# Swapping side chains on a nanobody against a bacterial ASCH domain-containing protein

The target, a bacterial ASCH domain-containing protein: MRDVYPKRKGDGSLFIPLRTEFFDQFRAGTKREEFRPYGPRWNERTCKPGRKVTLSRGYSRDRLKGKVAGFRVDENPIALPGWLECYGEGGKAACIEIEL

The starting nanobody, numbered sequentially along its chain: QVQLVESGGGLVQAGGSLRLSCAASGFTVSTRHMYWYRQAPGKEREWVAAIHRGGGRTEYADSVKGRFTISRDNAKNTVYLQMNSLKPEDTAVYYCYVFLGGDYWGQGTQVTVSA

The two are predicted to dock like this:
Amino acid sequence: MRDVYPKRKGDGSLFIPLRTEFFDQFRAGTKREEFRPYGPRWNERTCKPGRKVTLSRGYSRDRLKGKVAGFRVDENPIALPGWLECYGEGGKAACIEIEL
Amino acid sequence: QVQLVESGGGLVQAGGSLRLSCAASGFTVSTRHMYWYRQAPGKEREWVAAIHRGGGRTEYADSVKGRFTISRDNAKNTVYLQMNSLKPEDTAVYYCYVFLGGDYWGQGTQVTVSA
């Protein structure tokens, strides 16, 4: 959404706010990847394997801690439910594998 | 009230064909992208095909290209999946899907392809 990356002092954690449904799926172990618009915020540099990750239920204090286990780009993310409607054609998905 | 009702699943021999139907209510299918997904036992749900709103451009997963055809009948407000040259690997529950400010899934229809 925003073009400017927030500075992270001291911890370097990748902050990922999630809808409650997806947050609960990560907690249960049934979801292992998060999908975001590939770009300045979500790319190979910001999502390096090994980087600490903080998953948040929205912007609440309910958090899960983990790390980036892998990163890939999906060139045509039509397979992701709702992607086309939310982000349109031509975009790519940052596919962020997360290990809790 | 939005509803998607799949039908047409069944048991078929490898090499055979089936046509699935997704009868939609509560919205007009031509105004939305419409999708088929499937889920095999022990696997995650995977995308199969899409038909775009309006003019009806279609897209397919690599595993089904050339064998499956998605189509739409606007008069019946129904989306179809014609499945030809079926393989045992196509065995799954097939789901119709639409995004209307949220996710709407049908209940699914079972397709079983025997060797």
């Amino acid at each position: 959404m925003r073009d400017v990356y927030p500075k992270r002092k001291g911890d370097g954690s990748l902050f990922i706010p999630l809808r409650t449904e997806f947050f609960d799926q990560f907690r249960a172990g049934t979801k292992r990847e998060e999908f975001r618009p590939y770009g300045p915020r979500w790319n190979e540099r910001t999502c390096k394997p090994g980087r600490k990750v903080t998953l948040s239920r929205g912007y609440s204090r309910d958090r899960l801690k983990g790390k980036v286990a892998g990163f890939r780009v999906d060139e045509n993310p039509i397979a992701l439910p709702g992607w086309l409607e939310c982000y349109g054609e031509g975009g790519k998905a940052a596919c962020i594998e997360i290990e809790l | 009230q939005v509803q998607l009702v799949e039908s047409g699943g069944g048991l078929v021999q490898a090499g055979g064909s089936l046509r699935l139907s997704c009868a939609a209510s509560g919205f007009t299918v031509s105004t939305r992208h419409m999708y088929w997904y499937r889920q095999a036992p022990g696997k995650e749900r995977e995308w199969v095909a899409a038909i775009h709103r309006g003019g009806g451009r279609t897209e397919y997963a690599d595993s089904v290209k050339g064998r499956f055809t998605i189509s739409r009948d606007n008069a019946k407000n129904t989306v179809y999946l014609q499945m030809n040259s079926l393989k045992p690997e196509d065995t799954a529950v097939y789901y119709c899907y639409v995004f209307l400010g949220g996710d709407y899934w049908g209940q699914g229809t079972q397709v079983t392809v025997s060797a």

All the structures and binding effects here come from computational prediction, and none has been measured.

## Tyrosine 35 to tryptophan, alanine 50 to valine

In the starting binder, Tyr35 in CDR1 packs against the target's Glu85 and hydrogen-bonds to it, while Ala50 in CDR2 rests on the target's Ile78. The predicted effect of swapping both is strongly negative, so the start remains the running best. The variant has no reliable placement on the target. Both replacements are bulkier and may crowd a close fit.

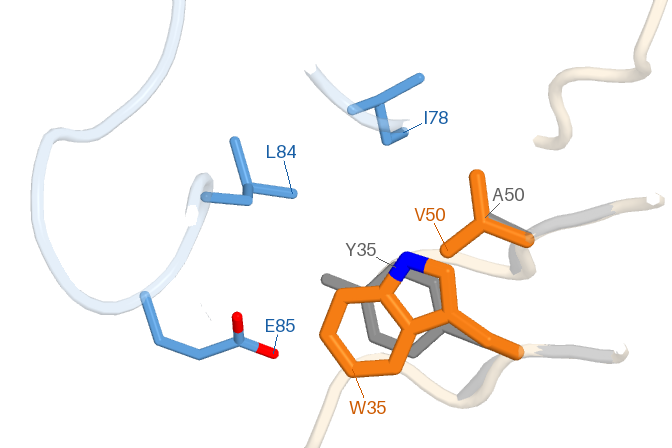
Trp35 and Val50, overlaid on the earlier pose by the target's Ile78, Leu84 and Glu85, with old side chains gray, new ones orange and target residues blue. The close-ups each come from a single predicted structure, whose polar contacts are dashed; the text follows the consensus of the predictions, so the two can differ.

## Tyrosine 35 to glycine, arginine 57 to isoleucine

This variant changes Tyr35, the partner of the target's Glu85, along with Arg57 in CDR2, which forms a salt bridge with the target's Glu89. Computed binding goes down sharply, and the pose is uncertain. Glycine has no side chain and isoleucine no charge, so both glutamates probably lose their partners.

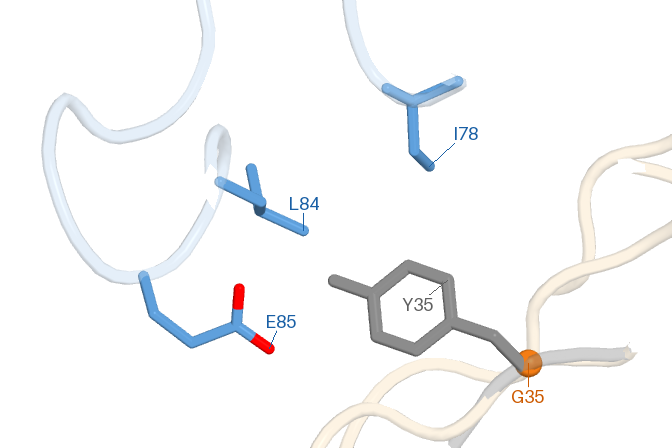
Gly35, overlaid on the earlier pose near the target's Ile78, Leu84 and Glu85.

## Histidine 33 to tyrosine, histidine 52 to serine

The binder's His33 in CDR1 lies against the target's Leu84 and Glu85; His52 in CDR2 only grazes Ile78, Leu84 and Glu89. The result is a large predicted loss, with no dependable pose. His33 has more contact to lose, though either swap could be responsible.

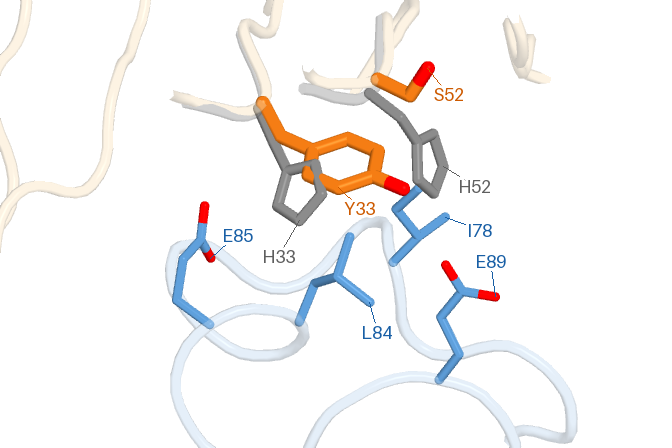
Tyr33 and Ser52, superimposed on the earlier pose by the target's Ile78, Leu84, Glu85 and Glu89.

## Tyrosine 35 to phenylalanine, arginine 57 to isoleucine

Tyr35 and Arg57 meet the target's Glu85 and Glu89, respectively. This pair of swaps is expected to reduce affinity greatly, and the binder's position is unresolved. Phenylalanine preserves the ring but lacks the hydroxyl, which suggests that ring packing cannot make up for losing both polar links.

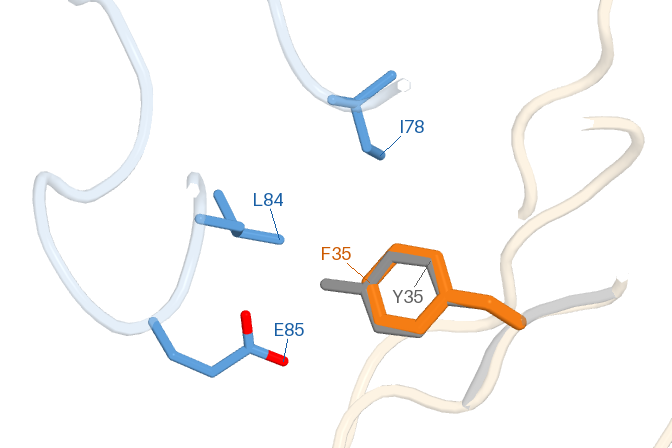
Phe35, overlaid on the earlier pose beside the target's Ile78, Leu84 and Glu85.

## Arginine 57 to serine, glutamate 59 to glycine

Arg57 pairs with the target's Glu89, and nearby Glu59 in CDR2 hydrogen-bonds to the target's Asn76 and leans on Ile78. Computed binding drops steeply. No trustworthy pose emerges, but serine is uncharged and glycine offers little to pack with, so CDR2 may lose much of its grip.

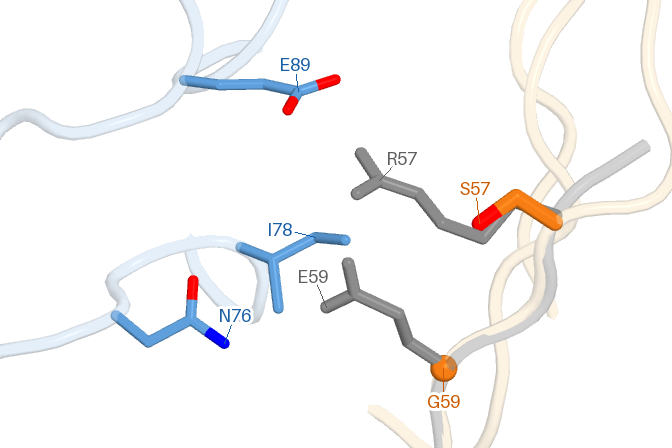
Ser57 and Gly59, placed on the earlier pose with the target's Asn76, Ile78 and Glu89.

## Tyrosine 35 to tryptophan, glutamate 59 to aspartate

Tyr35 contacts the target's Glu85, while Glu59 reaches its Asn76 and Ile78. The predicted effect is heavily negative, and the arrangement of the complex is doubtful. Aspartate keeps the charge with less reach, and tryptophan puts its hydrogen-bond donor in a different place from tyrosine's. Either could spoil the geometry.

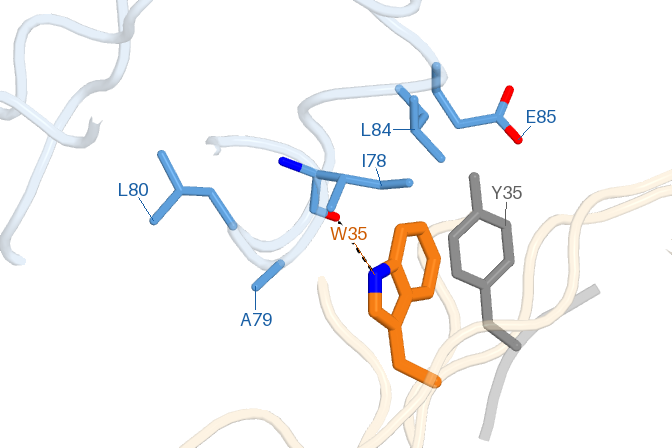
Trp35 with the target's Ile78, Ala79, Leu80, Leu84 and Glu85.

## Histidine 33 to arginine, phenylalanine 99 to leucine

His33 covers the target's Leu84 and Glu85, and Phe99 in CDR3 sits against its Gly82, Glu85 and Cys86. A large predicted loss follows, without a credible pose. Arginine might seem suited to a nearby glutamate, but the swaps remove two flat rings that probably fit this helical patch better than flexible chains do.

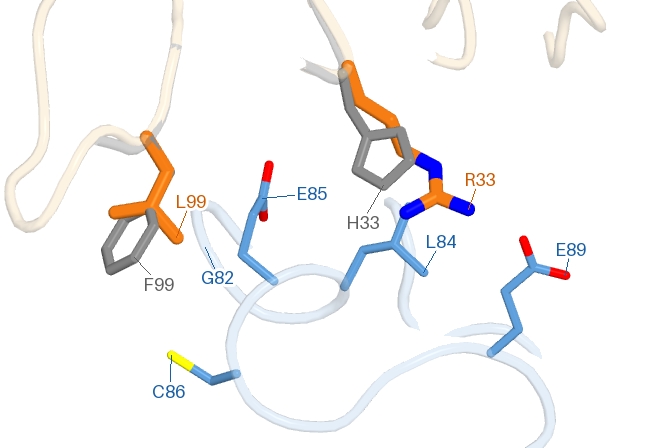
Arg33 and Leu99, overlaid on the earlier pose around the target's Gly82, Leu84, Glu85, Cys86 and Glu89.

## Histidine 52 to isoleucine, tyrosine 97 to leucine

His52 brushes the target's Ile78, Leu84 and Glu89. Tyr97 in CDR3 packs against the target's Pro81 and hydrogen-bonds to the backbone of Gly82. Computed binding goes far down, leaving the pose unclear. Aromatic rings pack well on proline, and leucine has neither ring nor hydroxyl, making it the likelier cause.

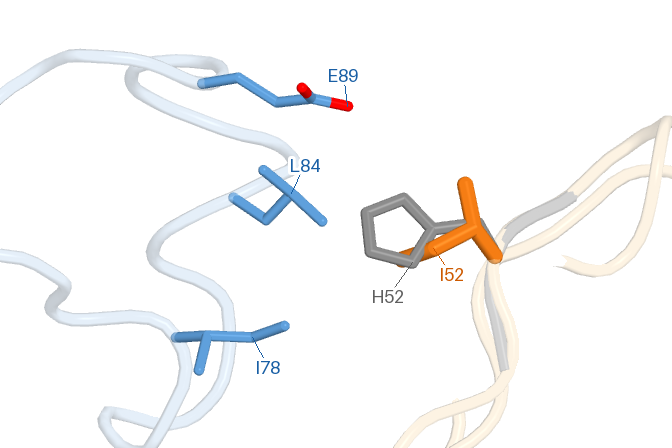
Ile52, superimposed on the earlier pose near the target's Ile78, Leu84 and Glu89.

## Tyrosine 35 to lysine, tyrosine 97 to phenylalanine

Both binder tyrosines combine packing with a hydrogen bond: Tyr35 at the target's Glu85, Tyr97 at its Pro81 and Gly82. The variant is expected to reduce affinity substantially and finds no convincing pose. Lysine could in principle pair with glutamate, but that apparently does not offset losing one ring and two hydroxyls.

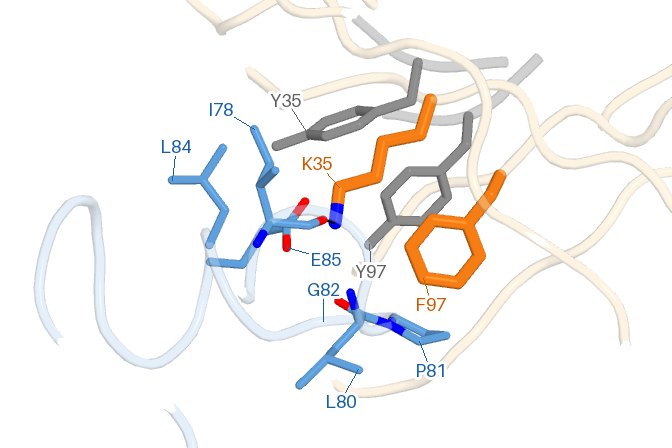
Lys35 and Phe97 with the target's Ile78, Leu80, Pro81, Gly82, Leu84 and Glu85.

## Histidine 33 to arginine, tyrosine 97 to leucine

His33 rests on the target's Leu84 and Glu85, and Tyr97 engages its Pro81 and Gly82. Here the predicted effect is negative, though less severe than in the preceding variants. The pose is again unreliable. Lost ring packing may account for the drop, but the contacts do not explain why it is milder.

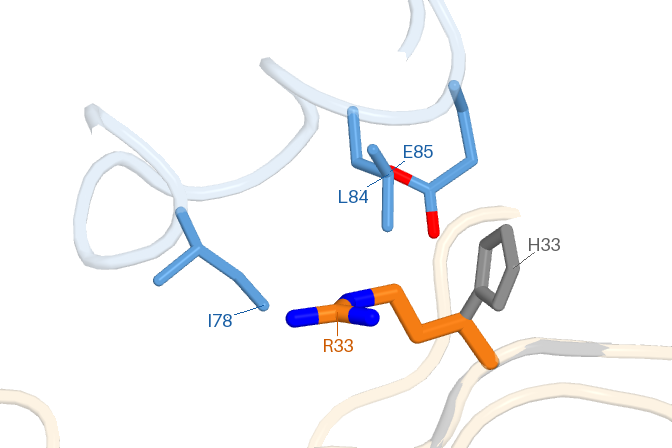
Arg33, overlaid on the earlier pose by the target's Ile78, Leu84 and Glu85.

## Tyrosine 97 to leucine, aspartate 103 to glutamate

These CDR3 residues both approach the target's Pro81: Tyr97 closely, with its hydrogen bond to Gly82, and Asp103 only faintly. The variant brings a large predicted loss and cannot be placed with confidence. Leu97 has now accompanied losses with three different partners, pointing to the tyrosine's importance without isolating it.

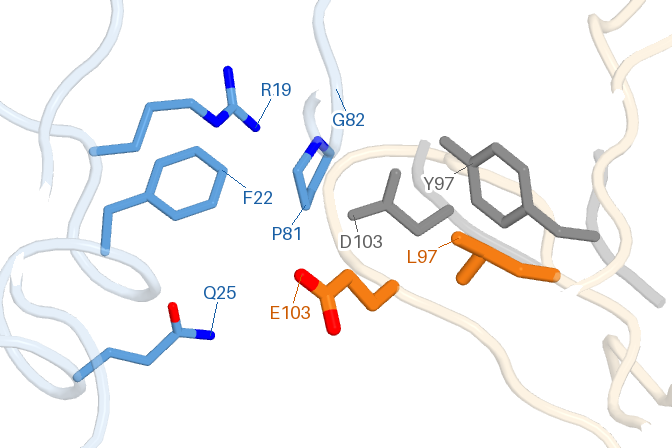
Leu97 and Glu103 with the target's Arg19, Phe22, Gln25, Pro81 and Gly82.

## Histidine 33 to asparagine, phenylalanine 99 to leucine

His33 and Phe99 together cover the target's Gly82, Leu84, Glu85 and Cys86. Computed binding falls a long way, and no clear pose results. Asparagine remains polar and leucine hydrophobic, yet both are smaller than the rings they replace and may leave gaps.

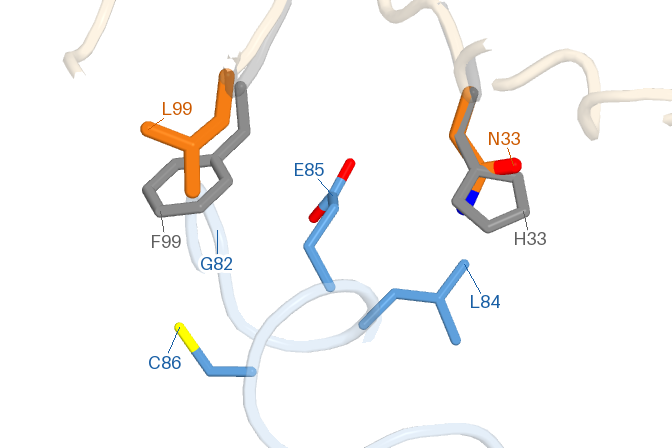
Asn33 and Leu99, set on the earlier pose by the target's Gly82, Leu84, Glu85 and Cys86.

## Histidine 52 to isoleucine, glycine 102 to proline

His52 skims the target's Ile78, Leu84 and Glu89, while Gly102 in CDR3 makes no persistent contact. The variant is expected to enhance affinity and becomes the running best, carrying both swaps forward.

Ile52 touches the target's Ile78 and Leu84 only lightly, and Pro102 still has no lasting contact, so the contacts do not explain the gain. Isoleucine may suit its hydrophobic neighbors, or proline may stiffen the loop in a useful shape.

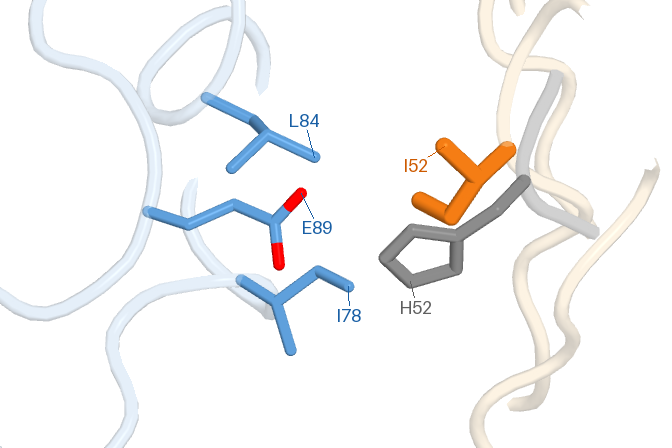
Ile52 beside the target's Ile78, Leu84 and Glu89.

## Isoleucine 52 to phenylalanine, arginine 57 to leucine

In the new running best, Ile52 grazes the target's Ile78 and Leu84, and Arg57 still pairs with its Glu89. The predicted effect is sharply negative, with the pose in doubt. As in every earlier Arg57 swap, the salt bridge becomes impossible, though the larger ring at 52 could also contribute.

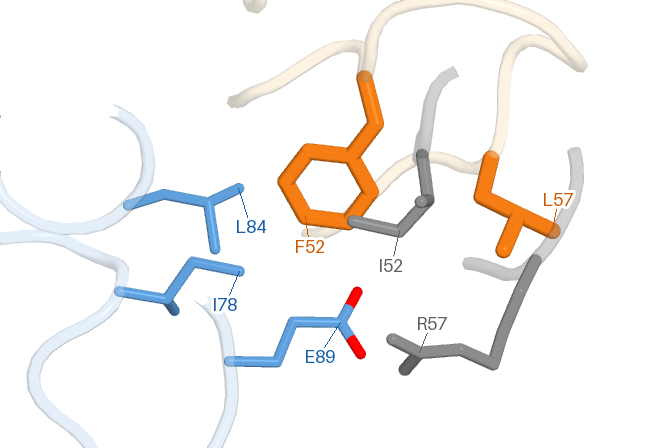
Phe52 and Leu57 with the target's Ile78, Leu84 and Glu89.

## Glycine 101 to aspartate, aspartate 103 to serine

In CDR3, Gly101 just reaches the target's Arg19, and Asp103 lies near the target's Glu21, which is also negative. Computed binding goes up greatly, and this variant takes over as the running best with both swaps.

Asp101 packs against the target's Arg19 and forms a salt bridge with it. Ser103 hydrogen-bonds to the target's Glu21, including through the backbone, and the unchanged Phe99 gains contact with the target's Phe22. In effect, the loop's negative charge moves from beside an acid to beside a base. That probably adds attraction while relieving repulsion, although the share of each swap is unknown.

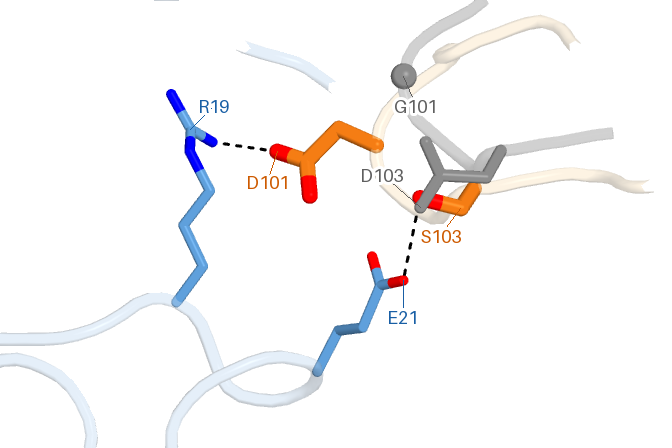
Asp101 and Ser103 with the target's Arg19 and Glu21.

## Isoleucine 52 to glutamate, phenylalanine 99 to glutamate

Ile52 now lightly touches the target's Leu84 and Glu89, and Phe99 packs against its Phe22, Gly82, Glu85 and Cys86. The outcome is a large predicted loss with no settled pose. Both new acids would sit near target glutamates, so repulsion plausibly compounds the loss of the ring.

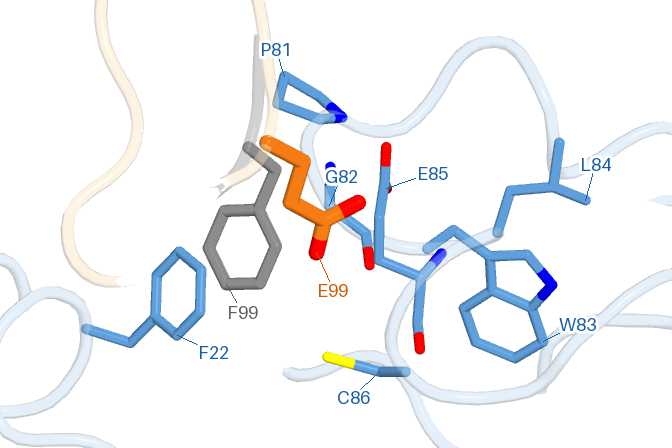
Glu99, overlaid on the earlier pose by the target's Phe22 and its stretch from Pro81 to Cys86.

## Histidine 33 to phenylalanine, tyrosine 97 to threonine

His33 lies on the target's Leu84 and Glu85, and Tyr97 holds its Pro81 and Gly82. These swaps are expected to reduce affinity markedly, and the placement is unreliable. Threonine has a hydroxyl but is probably too short to stand in for tyrosine, while phenylalanine gives up histidine's polarity beside an acid.

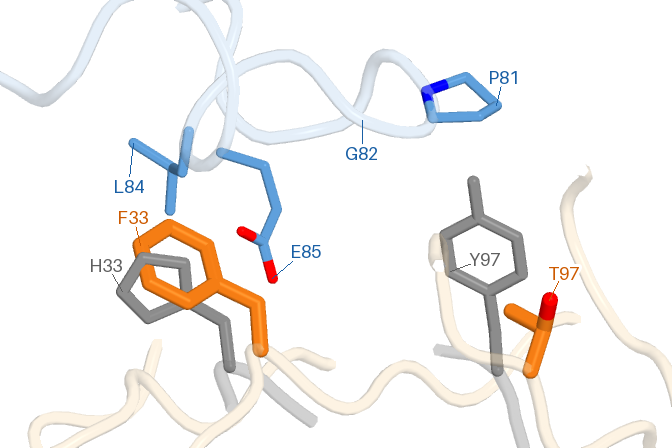
Phe33 and Thr97 with the target's Pro81, Gly82, Leu84 and Glu85.

## Tyrosine 35 to phenylalanine, serine 103 to threonine

Tyr35 packs on and hydrogen-bonds to the target's Glu85, and Ser103 hydrogen-bonds to its Glu21. Computed binding goes down steeply.

This time the new contacts can be read. Thr103 keeps the hydrogen bonds to the target's Glu21 and adds packing, whereas Phe35 still packs on Glu85 but loses the hydrogen bond. The missing hydroxyl is the likeliest cause, consistent with every other Tyr35 swap, though a cost from threonine cannot be excluded.

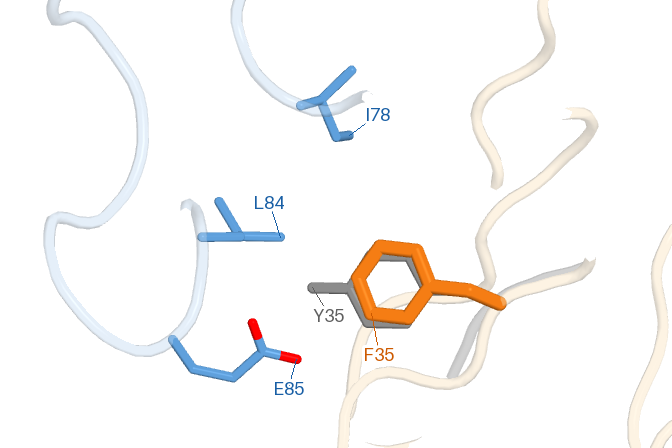
Phe35 beside the target's Ile78, Leu84 and Glu85.

## Histidine 33 to phenylalanine, proline 102 to serine

His33 packs against the target's Leu84 and Glu85, while Pro102 makes glancing contact with its Glu21. The predicted effect is strongly negative, and the pose is undetermined. Position 33 may need histidine's compact, polar ring, or serine may loosen CDR3.

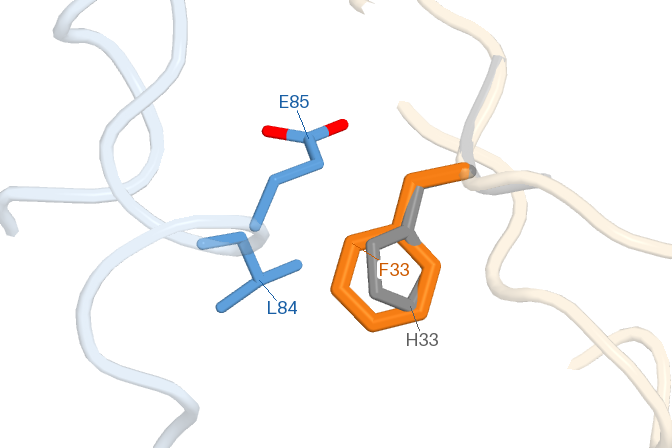
Phe33, overlaid on the earlier pose near the target's Leu84 and Glu85.

## The final design and what the target wants

The best design overall carries four swaps: histidine 52 to isoleucine, glycine 101 to aspartate, glycine 102 to proline and aspartate 103 to serine. It shows a large predicted gain over the start, with moderate confidence in the modelled interface.

Its sequence: QVQLVESGGGLVQAGGSLRLSCAASGFTVSTRHMYWYRQAPGKEREWVAAIIRGGGRTEYADSVKGRFTISRDNAKNTVYLQMNSLKPEDTAVYYCYVFLDPSYWGQGTQVTVSA

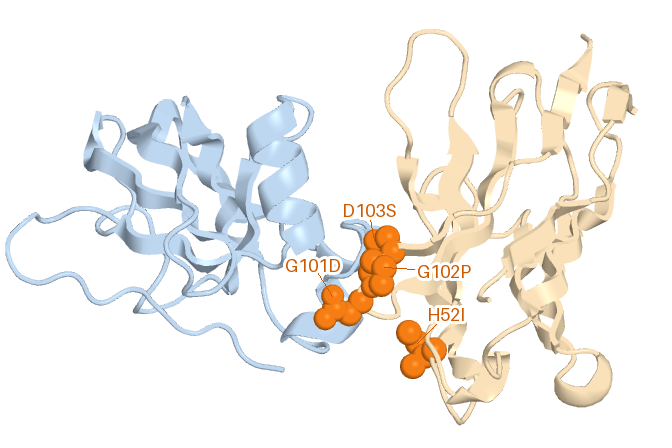
The whole final complex, with the target pale blue, the binder pale orange and side chains that differ from the start as orange spheres.

The predictions favor a set of rings over the target's stretch from Ile78 to Cys86. That means tyrosines at binder positions 35 and 97, whose hydroxyls reach Glu85 and the Gly82 backbone, histidine at 33 against Leu84 and Glu85, and phenylalanine at 99, which also reaches Phe22. The binder's framework residues Tyr37, Trp47 and Trp105, never varied, cover Ile78, Ala79 and Pro81, and its Glu59 also rests on Ile78.

Around that core, the predictions favor complementary charges and polar groups: Arg57 for the target's Glu89, Asp101 for its Arg19, and a small, neutral Ser103 for its Glu21. The binder's Ile52 and Pro102 appear helpful as a pair despite making little contact.

They disfavor replacing the core rings, even conservatively, removing Arg57's charge, or putting acids beside the target's glutamates. Since every swap came with a partner, these preferences are inferred from patterns across the variants.